# Shaping a minibinder for a Planctomycetia acyl-CoA thioesterase

The target, an acyl-CoA thioesterase from Planctomycetia: MKGVKMLTHRVQLRIFDTDMLGHCHHLGPAMWFEEARNEIFEIFDPEMSREGWNLILVRMELDFKERIQFTQREIEVRTWISHLGRSSLHVSHGAYLKDGTCAALGGVAMVYFDFKAQKPMVIPESIREKLLQHLDENCPYRLRSEK

The starting binder, 71 residues long: MSLEERAIEILERFLKKVEEYRKEGLSPEEIAEKLQEDFEGEAEISLDPDDDALFTLTVGGVEIDVHLPPQ

Computed backbone of the complex, before any changes:
């Protein structure tokens, strides 16, 4: 029943998508998670203008769980909003192998920000309403900074 | 370049460097020292005193926690 709260994005692994060091099981998640956040950014600005997002990244967390081997395997990126404040939000992610194994977890904290006034703004109700559709207080990862 | 794009670019270089140093057999403390030199002027890097696989990077005011598998 909660599939509506979770956004999904699929990544195809390629055998030679390694760096020069021969490992890539830990290098991909940051980039995969950043791309997966585009669906959230689109809520703030459907034109996907970076200036139109009005978001400042404050914190990023990455937790590498399992090696991701070079096989012809798919990665499913799952995305939730883990916290929605007045001017802030946390977006969390997980990277899952085809067999359901969680290979990595992470998230970001962002602040809705007026770059002209140099201060936080309240998230408009029209945007908040859309963000609430993806809010999942029971998602698998919450930022450590929330201790 | 956005702050997030810059932070991810530095993070990618960080991860590659950690992998290199681990293959060379450096200790977590030696890796942290080398990384502090490698990223001087670009990022502040610290190793958690109680978890030798947890690094914190600060890039232009963005704090990044990276928890790697144990060495």
């Amino acid at each position: 029943m909660k599939g509506v709260k979770m956004l999904t994005h699929r990544v195809q692994l390629r055998i030679f998508d390694t760096d020069m060091l021969g490992h890539c099981h830990h290098l991909g998640p940051a980039m995969w998670f950043e791309e997966a956040r585009n669906e959230i950014f689109e809520i703030f600005d459907p034109e996907m203008s970076r200036e139109g997002w009005n978001l400042i990244l404050v914190r990023m967390e990455l937790d590498f769980k399992e090696r991701i081997q070079f096989t012809q395997r798919e990665i499913e990126v799952r995305t939730w909003i883990s916290h929605l404040g007045r001017s802030s939000l946390h977006v969390s992610h997980g990277a899952y192998l085809k067999d359901g194994t969680c290979a990595a977890l992470g998230g970001v904290a962002m602040v809705y920000f007026d770059f002209k006034a140099q201060k936080p703004m309240v998230i408009p109700e029209s945007i908040r309403e859309k963000l609430l559709q993806h809010l999942d207080e029971n998602c698998p990862y919450r930022l450590r900074s929330e201790k | 370049m956005s702050l997030e794009e810059r932070a991810i670019e530095i993070l990618e270089r960080f991860l590659k460097k950690v992998e290199e140093y681990r293959k060379e057999g450096l200790s977590p403390e030696e890796i942290a020292e080398k990384l502090q030199e490698d990223f001087e002027g670009e990022a502040e890097i610290s190793l958690d005193p109680d978890d030798d696989a947890l690094f914190t990077l600060t890039v232009g005011g963005v704090e990044i926690d990276v928890h790697l598998p144990p060495q």

The binder's third strand pairs with the target strand running from Leu57 to Phe64, while its first helix lies against the target's Leu27, Met31 and Glu34. All structures and outcomes here come from computation, not from measurement. Each step makes one change to the reference, the best design so far.

## 1. H67K

Does H67K leave the target more firmly bound? No, the predicted hold is about the same. Lysine gives up histidine's hydrogen bond to target Asp63 but still packs against it, and backbone pairing with target Leu62 and Phe64 persists. The lost bond seems dispensable.

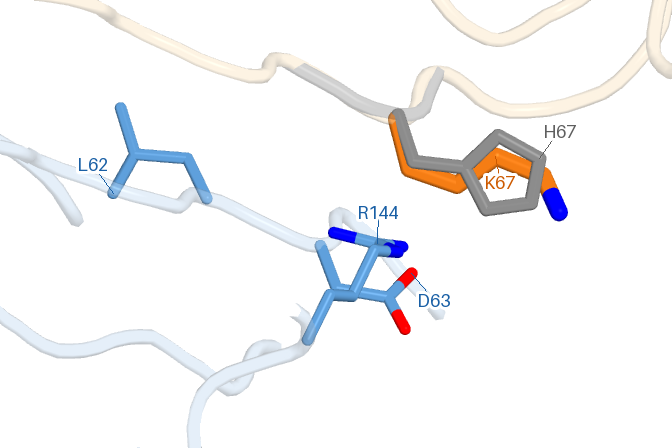
H67K, with the old side chain gray, the new one orange, and target Leu62, Asp63 and Arg144 blue. Throughout, dashed lines are the polar contacts of just the one model drawn; the discussion ignores those that don't recur across predictions.

## 2. P69M

Does P69M make the association less stable? No, it is predicted to become more stable, and this design becomes the reference. In this binder loop, proline rests on target His26 and Phe64. Methionine leaves His26 but lies along Phe64, Lys65, Glu66 and Arg67, so the longer, flexible side chain probably helps by covering more surface.

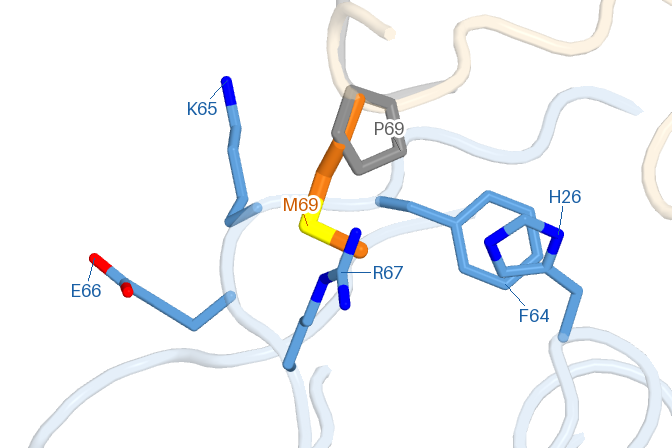
P69M with target His26, Phe64, Lys65, Glu66 and Arg67.

## 3. S2T

After S2T, how does the binder compare with the reference? Modelled binding is comparable. Serine and threonine both merely graze target Arg50, leaving the extra methyl group little to do.

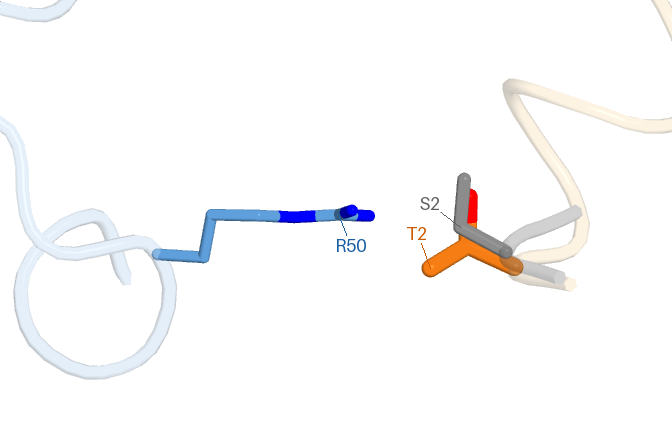
S2T with target Arg50.

## 4. L54K

Would you expect a firmer hold from L54K? The prediction is much the same as before. Leucine, on the binder's second strand, only brushes target Arg144. Lysine puts a like charge nearby, apparently at little cost in this peripheral spot.

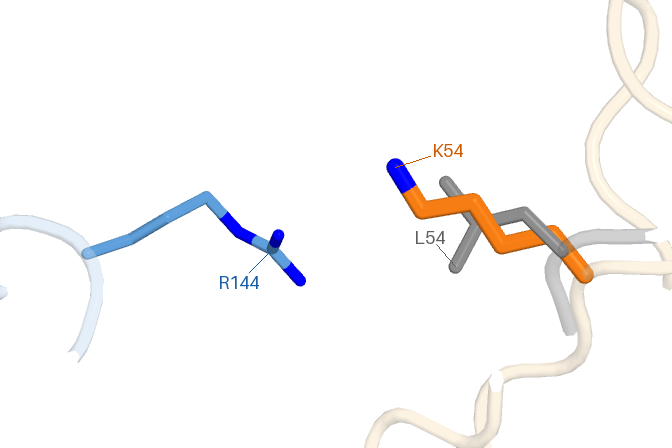
L54K with target Arg144.

## 5. M69F

Does M69F destabilize the complex? No, computed stability is about the same. Phenylalanine keeps methionine's contacts from target Phe64 to Arg67, and adds packing and a backbone hydrogen bond with target His26. Either large hydrophobic residue seems to serve, and methionine stays.

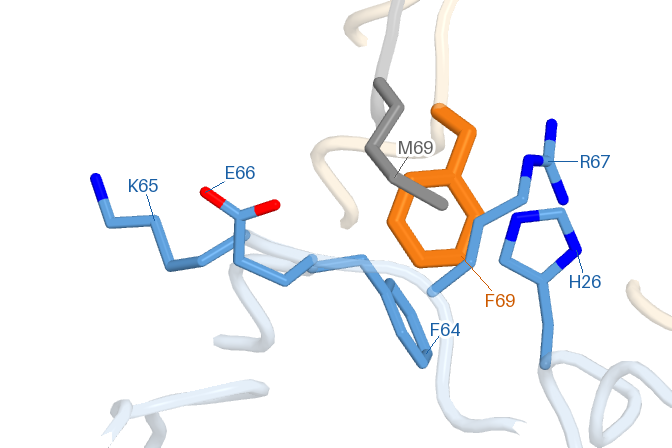
M69F with target His26 and Phe64 through Arg67.

## 6. L68E

How does the binder fare with L68E? It is predicted to bind worse than the reference. This loop leucine packs against target His26 and Phe64. Glutamate still touches Phe64 and hydrogen-bonds to His26, but binder Met69 loses Phe64 and binder Leu15 loses target Leu27. A charge probably disrupts this largely nonpolar cluster.

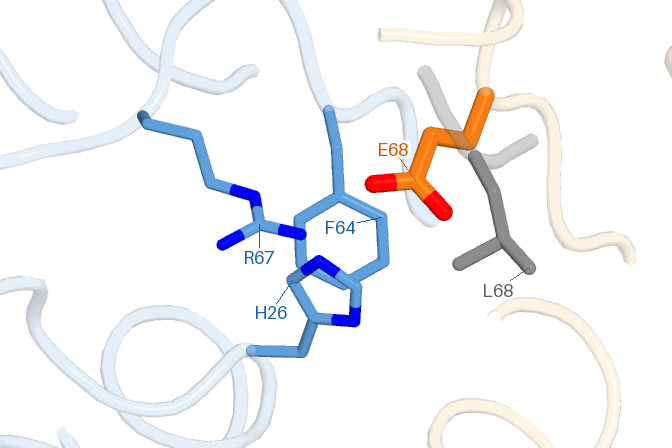
L68E with target His26, Phe64 and Arg67.

## 7. V62L

Is the target held more tightly after V62L? No, just as tightly in the model. Valine, on the pairing strand, sits against target Leu57, and leucine reaches Val58 and Arg59 as well. Touching more residues need not improve a design.

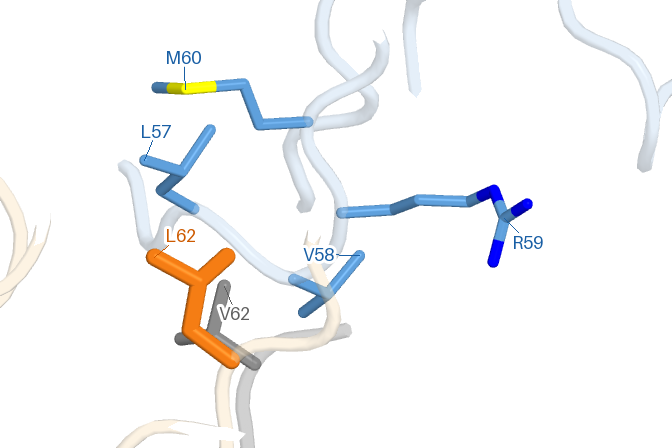
V62L with target Leu57, Val58, Arg59 and Met60.

## 8. T58I

Does T58I loosen the association? No, predicted stability hardly moves. Neither threonine nor isoleucine makes steady contact with the target from this second-strand position, which likely explains the indifference.

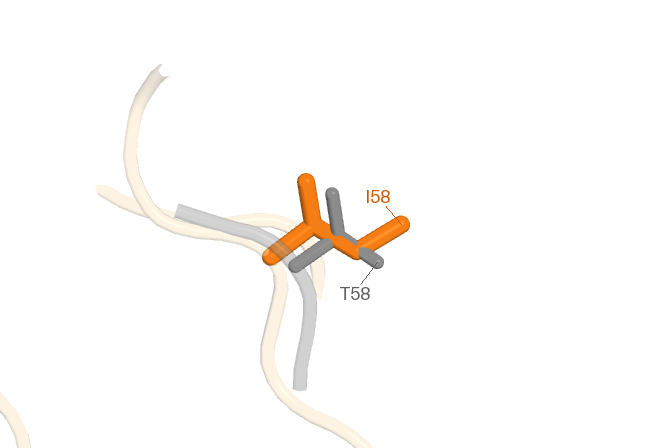
T58I, with no target residue close enough to be drawn.

## 9. E63R

Where does E63R leave the binder relative to the reference? Its computed binding is comparable. A salt bridge with target Arg59 gives way to neighboring positive charges, yet backbone hydrogen bonds to target Val58 and Met60 remain. The strand pairing appears to matter more here than the charge.

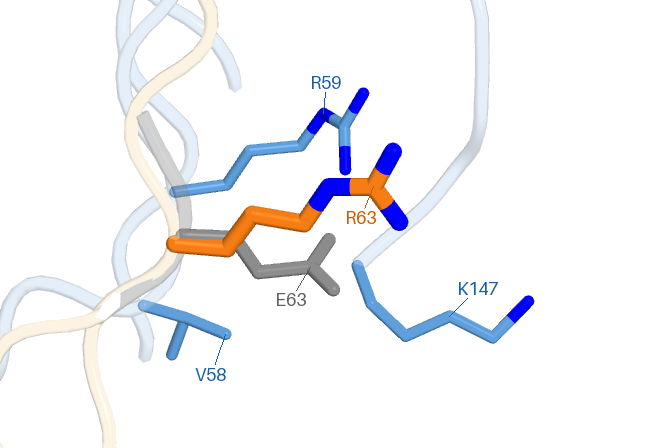
E63R with target Val58, Arg59 and Lys147.

## 10. L54Y

Might L54Y give a firmer grip? No, the modelled grip is about equal. Tyrosine packs against target Arg144 and hydrogen-bonds to it, where leucine scarcely reaches. Together with L54K, this suggests that the position has little influence.

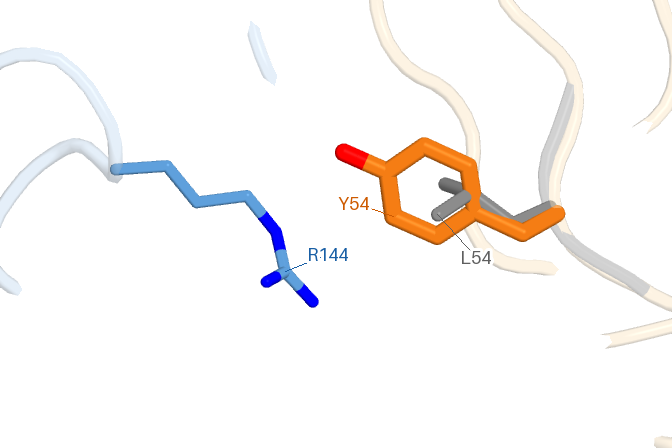
L54Y with target Arg144.

## 11. I64G

Does I64G make the complex less stable? Yes, predicted stability falls. Isoleucine packs from the pairing strand onto target Met60, whereas glycine hardly touches Met60 or Arg59. Binder Leu15 also loses target Leu27. Removing the side chain probably leaves a hydrophobic gap, and glycine may make the strand floppier.

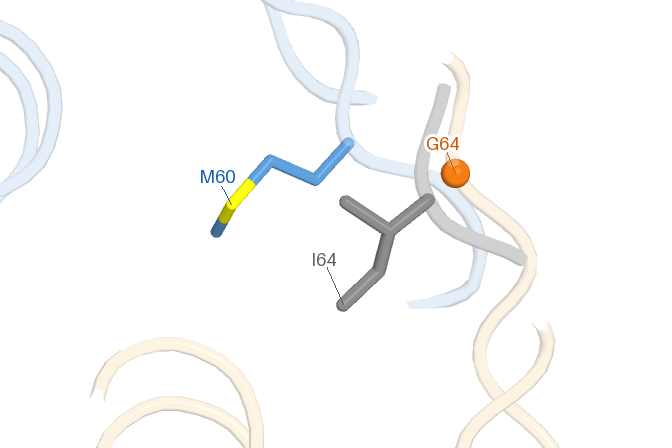
I64G with target Met60.

## 12. H67L

Following H67L, how does binding compare? It is predicted to match the reference. Leucine, like histidine, packs on target Asp63 and keeps the backbone bonds to target Leu62 and Phe64. A polar side chain does not seem necessary here.

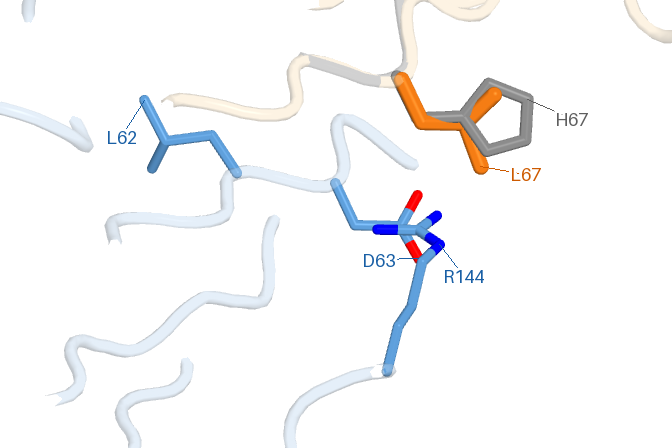
H67L with target Leu62, Asp63 and Arg144.

## 13. E4R

Do you think E4R binds the target more firmly? Yes, in the prediction it does, and the reference now carries E4R/P69M. Glutamate, early in the first helix, packs on target Leu57. Arginine keeps that contact, adds target Phe41 and forms a salt bridge with target Glu34. Its long stem and positive tip plausibly suit a hydrophobic patch bordered by an acid.

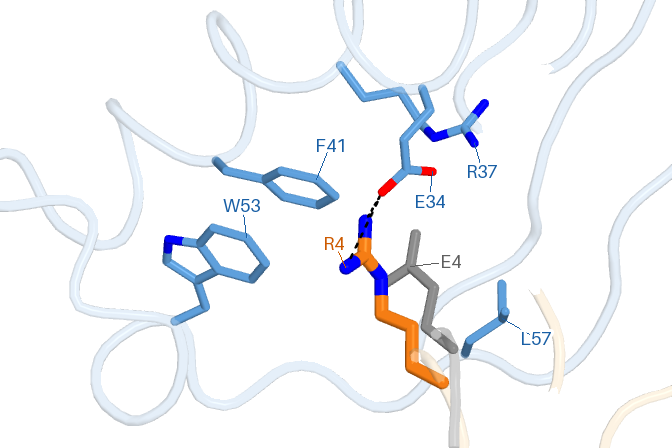
E4R with target Glu34, Arg37, Phe41, Trp53 and Leu57.

## 14. I8F

Does I8F weaken the association? No, it is modelled as about equally stable. Isoleucine in the first helix packs on target Glu34, and phenylalanine also reaches Ala30 and Met60. There seems to be room for the ring, but no clear reward.

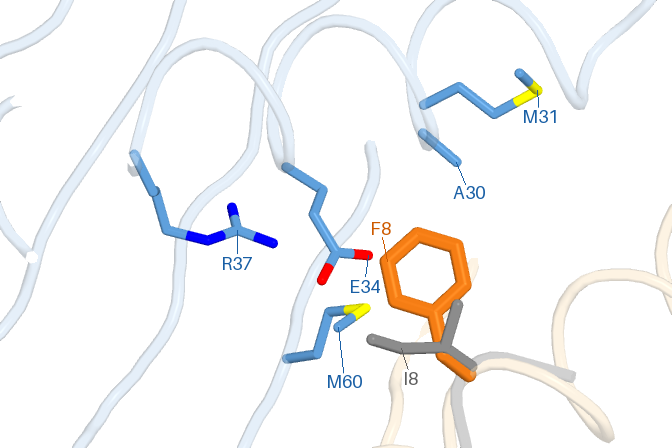
I8F with target Ala30, Met31, Glu34, Arg37 and Met60.

## 15. E19D

How does E19D measure up? It is predicted to bind better, making E4R/E19D/P69M the reference. Glutamate in the first helix hydrogen-bonds to target His25. Aspartate instead packs against target His26 and hydrogen-bonds to its backbone and side chain, while binder Ile8 and Leu11 gain contact with target Met60. The charge is unchanged, so the shorter reach probably seats the helix better.

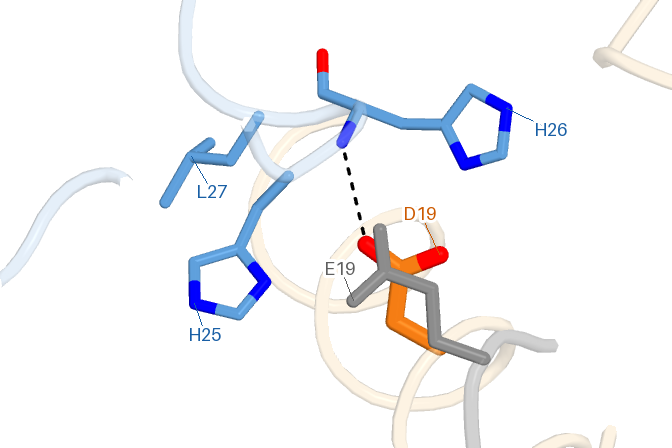
E19D with target His25, His26 and Leu27.

## 16. I8V

Does I8V tighten the hold on the target? No, the computed hold is similar. Valine keeps isoleucine's contacts with target Glu34 and Met60, although binder Arg4 loses touch with target Trp53. The position appears to accept both smaller and larger hydrophobic residues.

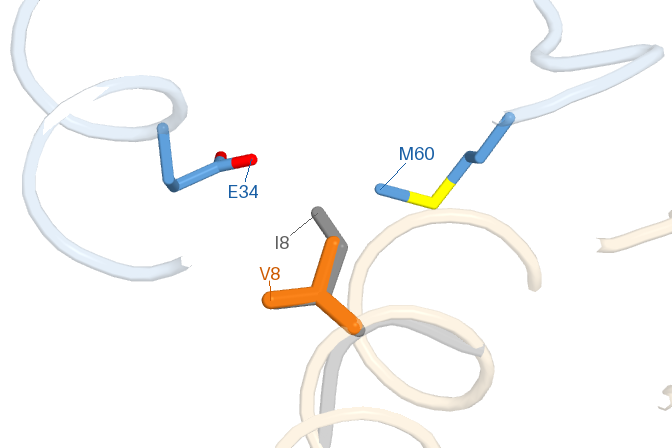
I8V with target Glu34 and Met60.

## 17. H67F

Does H67F cost the complex stability? Yes, the predicted loss is large. Phenylalanine keeps histidine's backbone pairing and its packing on target Asp63, so the local contacts do not explain the drop.

Elsewhere, binder Leu11 loses target Met60, binder Lys16 loses target Leu27, and binder Met69 loses a backbone hydrogen bond to target His26, while binder Leu15 and Val66 gain target Phe64. Perhaps the bulky, rigid ring shifts the binder in a way that lysine and leucine, tried on earlier references, do not.

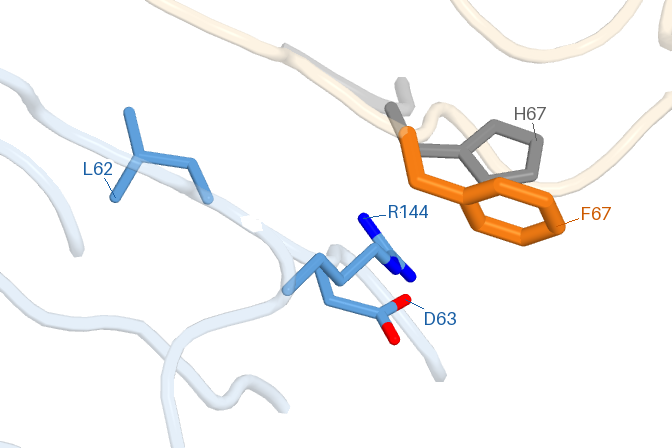
H67F with target Leu62, Asp63 and Arg144.

## 18. D19H

With D19H, how does the binder compare? Predicted binding is worse. Histidine loses aspartate's hydrogen bonds and packing with target His26, and only skims the target's own Asp19. Binder Met69 and Pro70 also lose backbone bonds to target His26 and Arg67, respectively. Histidine apparently cannot replace a compact carboxylate here.

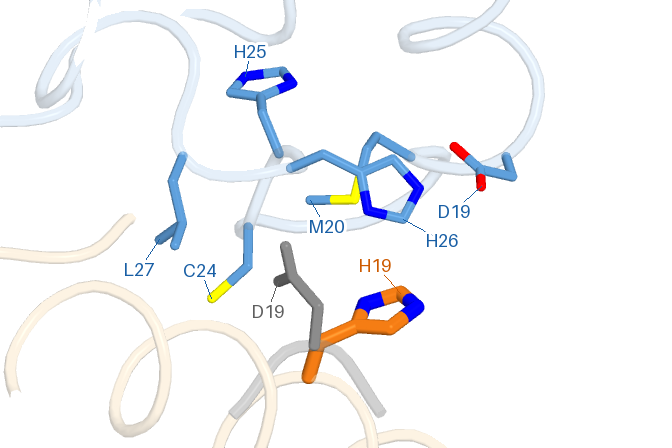
D19H with target Asp19, His25, His26 and Leu27.

## The resulting design

The best design carries E4R/E19D/P69M: MSLRERAIEILERFLKKVDEYRKEGLSPEEIAEKLQEDFEGEAEISLDPDDDALFTLTVGGVEIDVHLMPQ

It is predicted to bind far better than the starting design, and its interface is modelled with confidence.

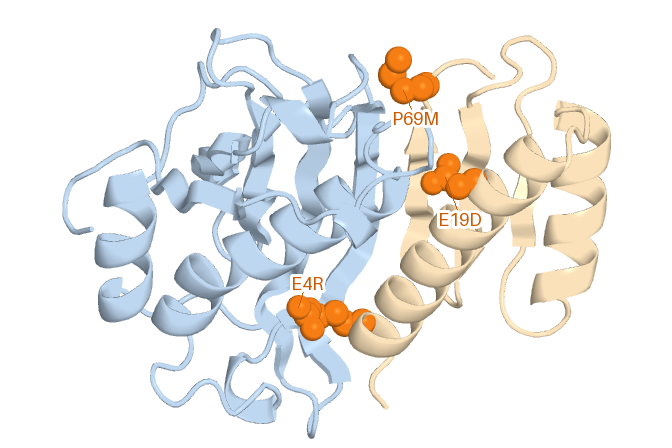
The whole final complex, with the target pale blue, the binder pale orange, and side chains that differ from the start as orange spheres.

## What this target wants

The predictions favor a strand paired through binder positions 63, 65 and 67 with the backbone of target Val58, Met60, Leu62 and Phe64. Around it they favor hydrophobic packing, with binder Ile64 on target Met60, Leu68 on target His26 and Phe64, and a large residue at 69, methionine or phenylalanine, along target Phe64 to Arg67.

On the helix, they favor arginine at binder position 4, pairing with target Glu34 and lying against Phe41, Trp53 and Leu57. At position 19 they prefer aspartate, bonded to target His26, over glutamate or histidine. Between these anchors, position 8 accepts hydrophobic residues of varied size.

Binder positions 2, 54, 58, 62 and 63 tolerate the changes tried, with no predicted gain from added contacts. The predictions argue against glycine at 64, glutamate at 68, histidine at 19 and, most strongly, phenylalanine at 67.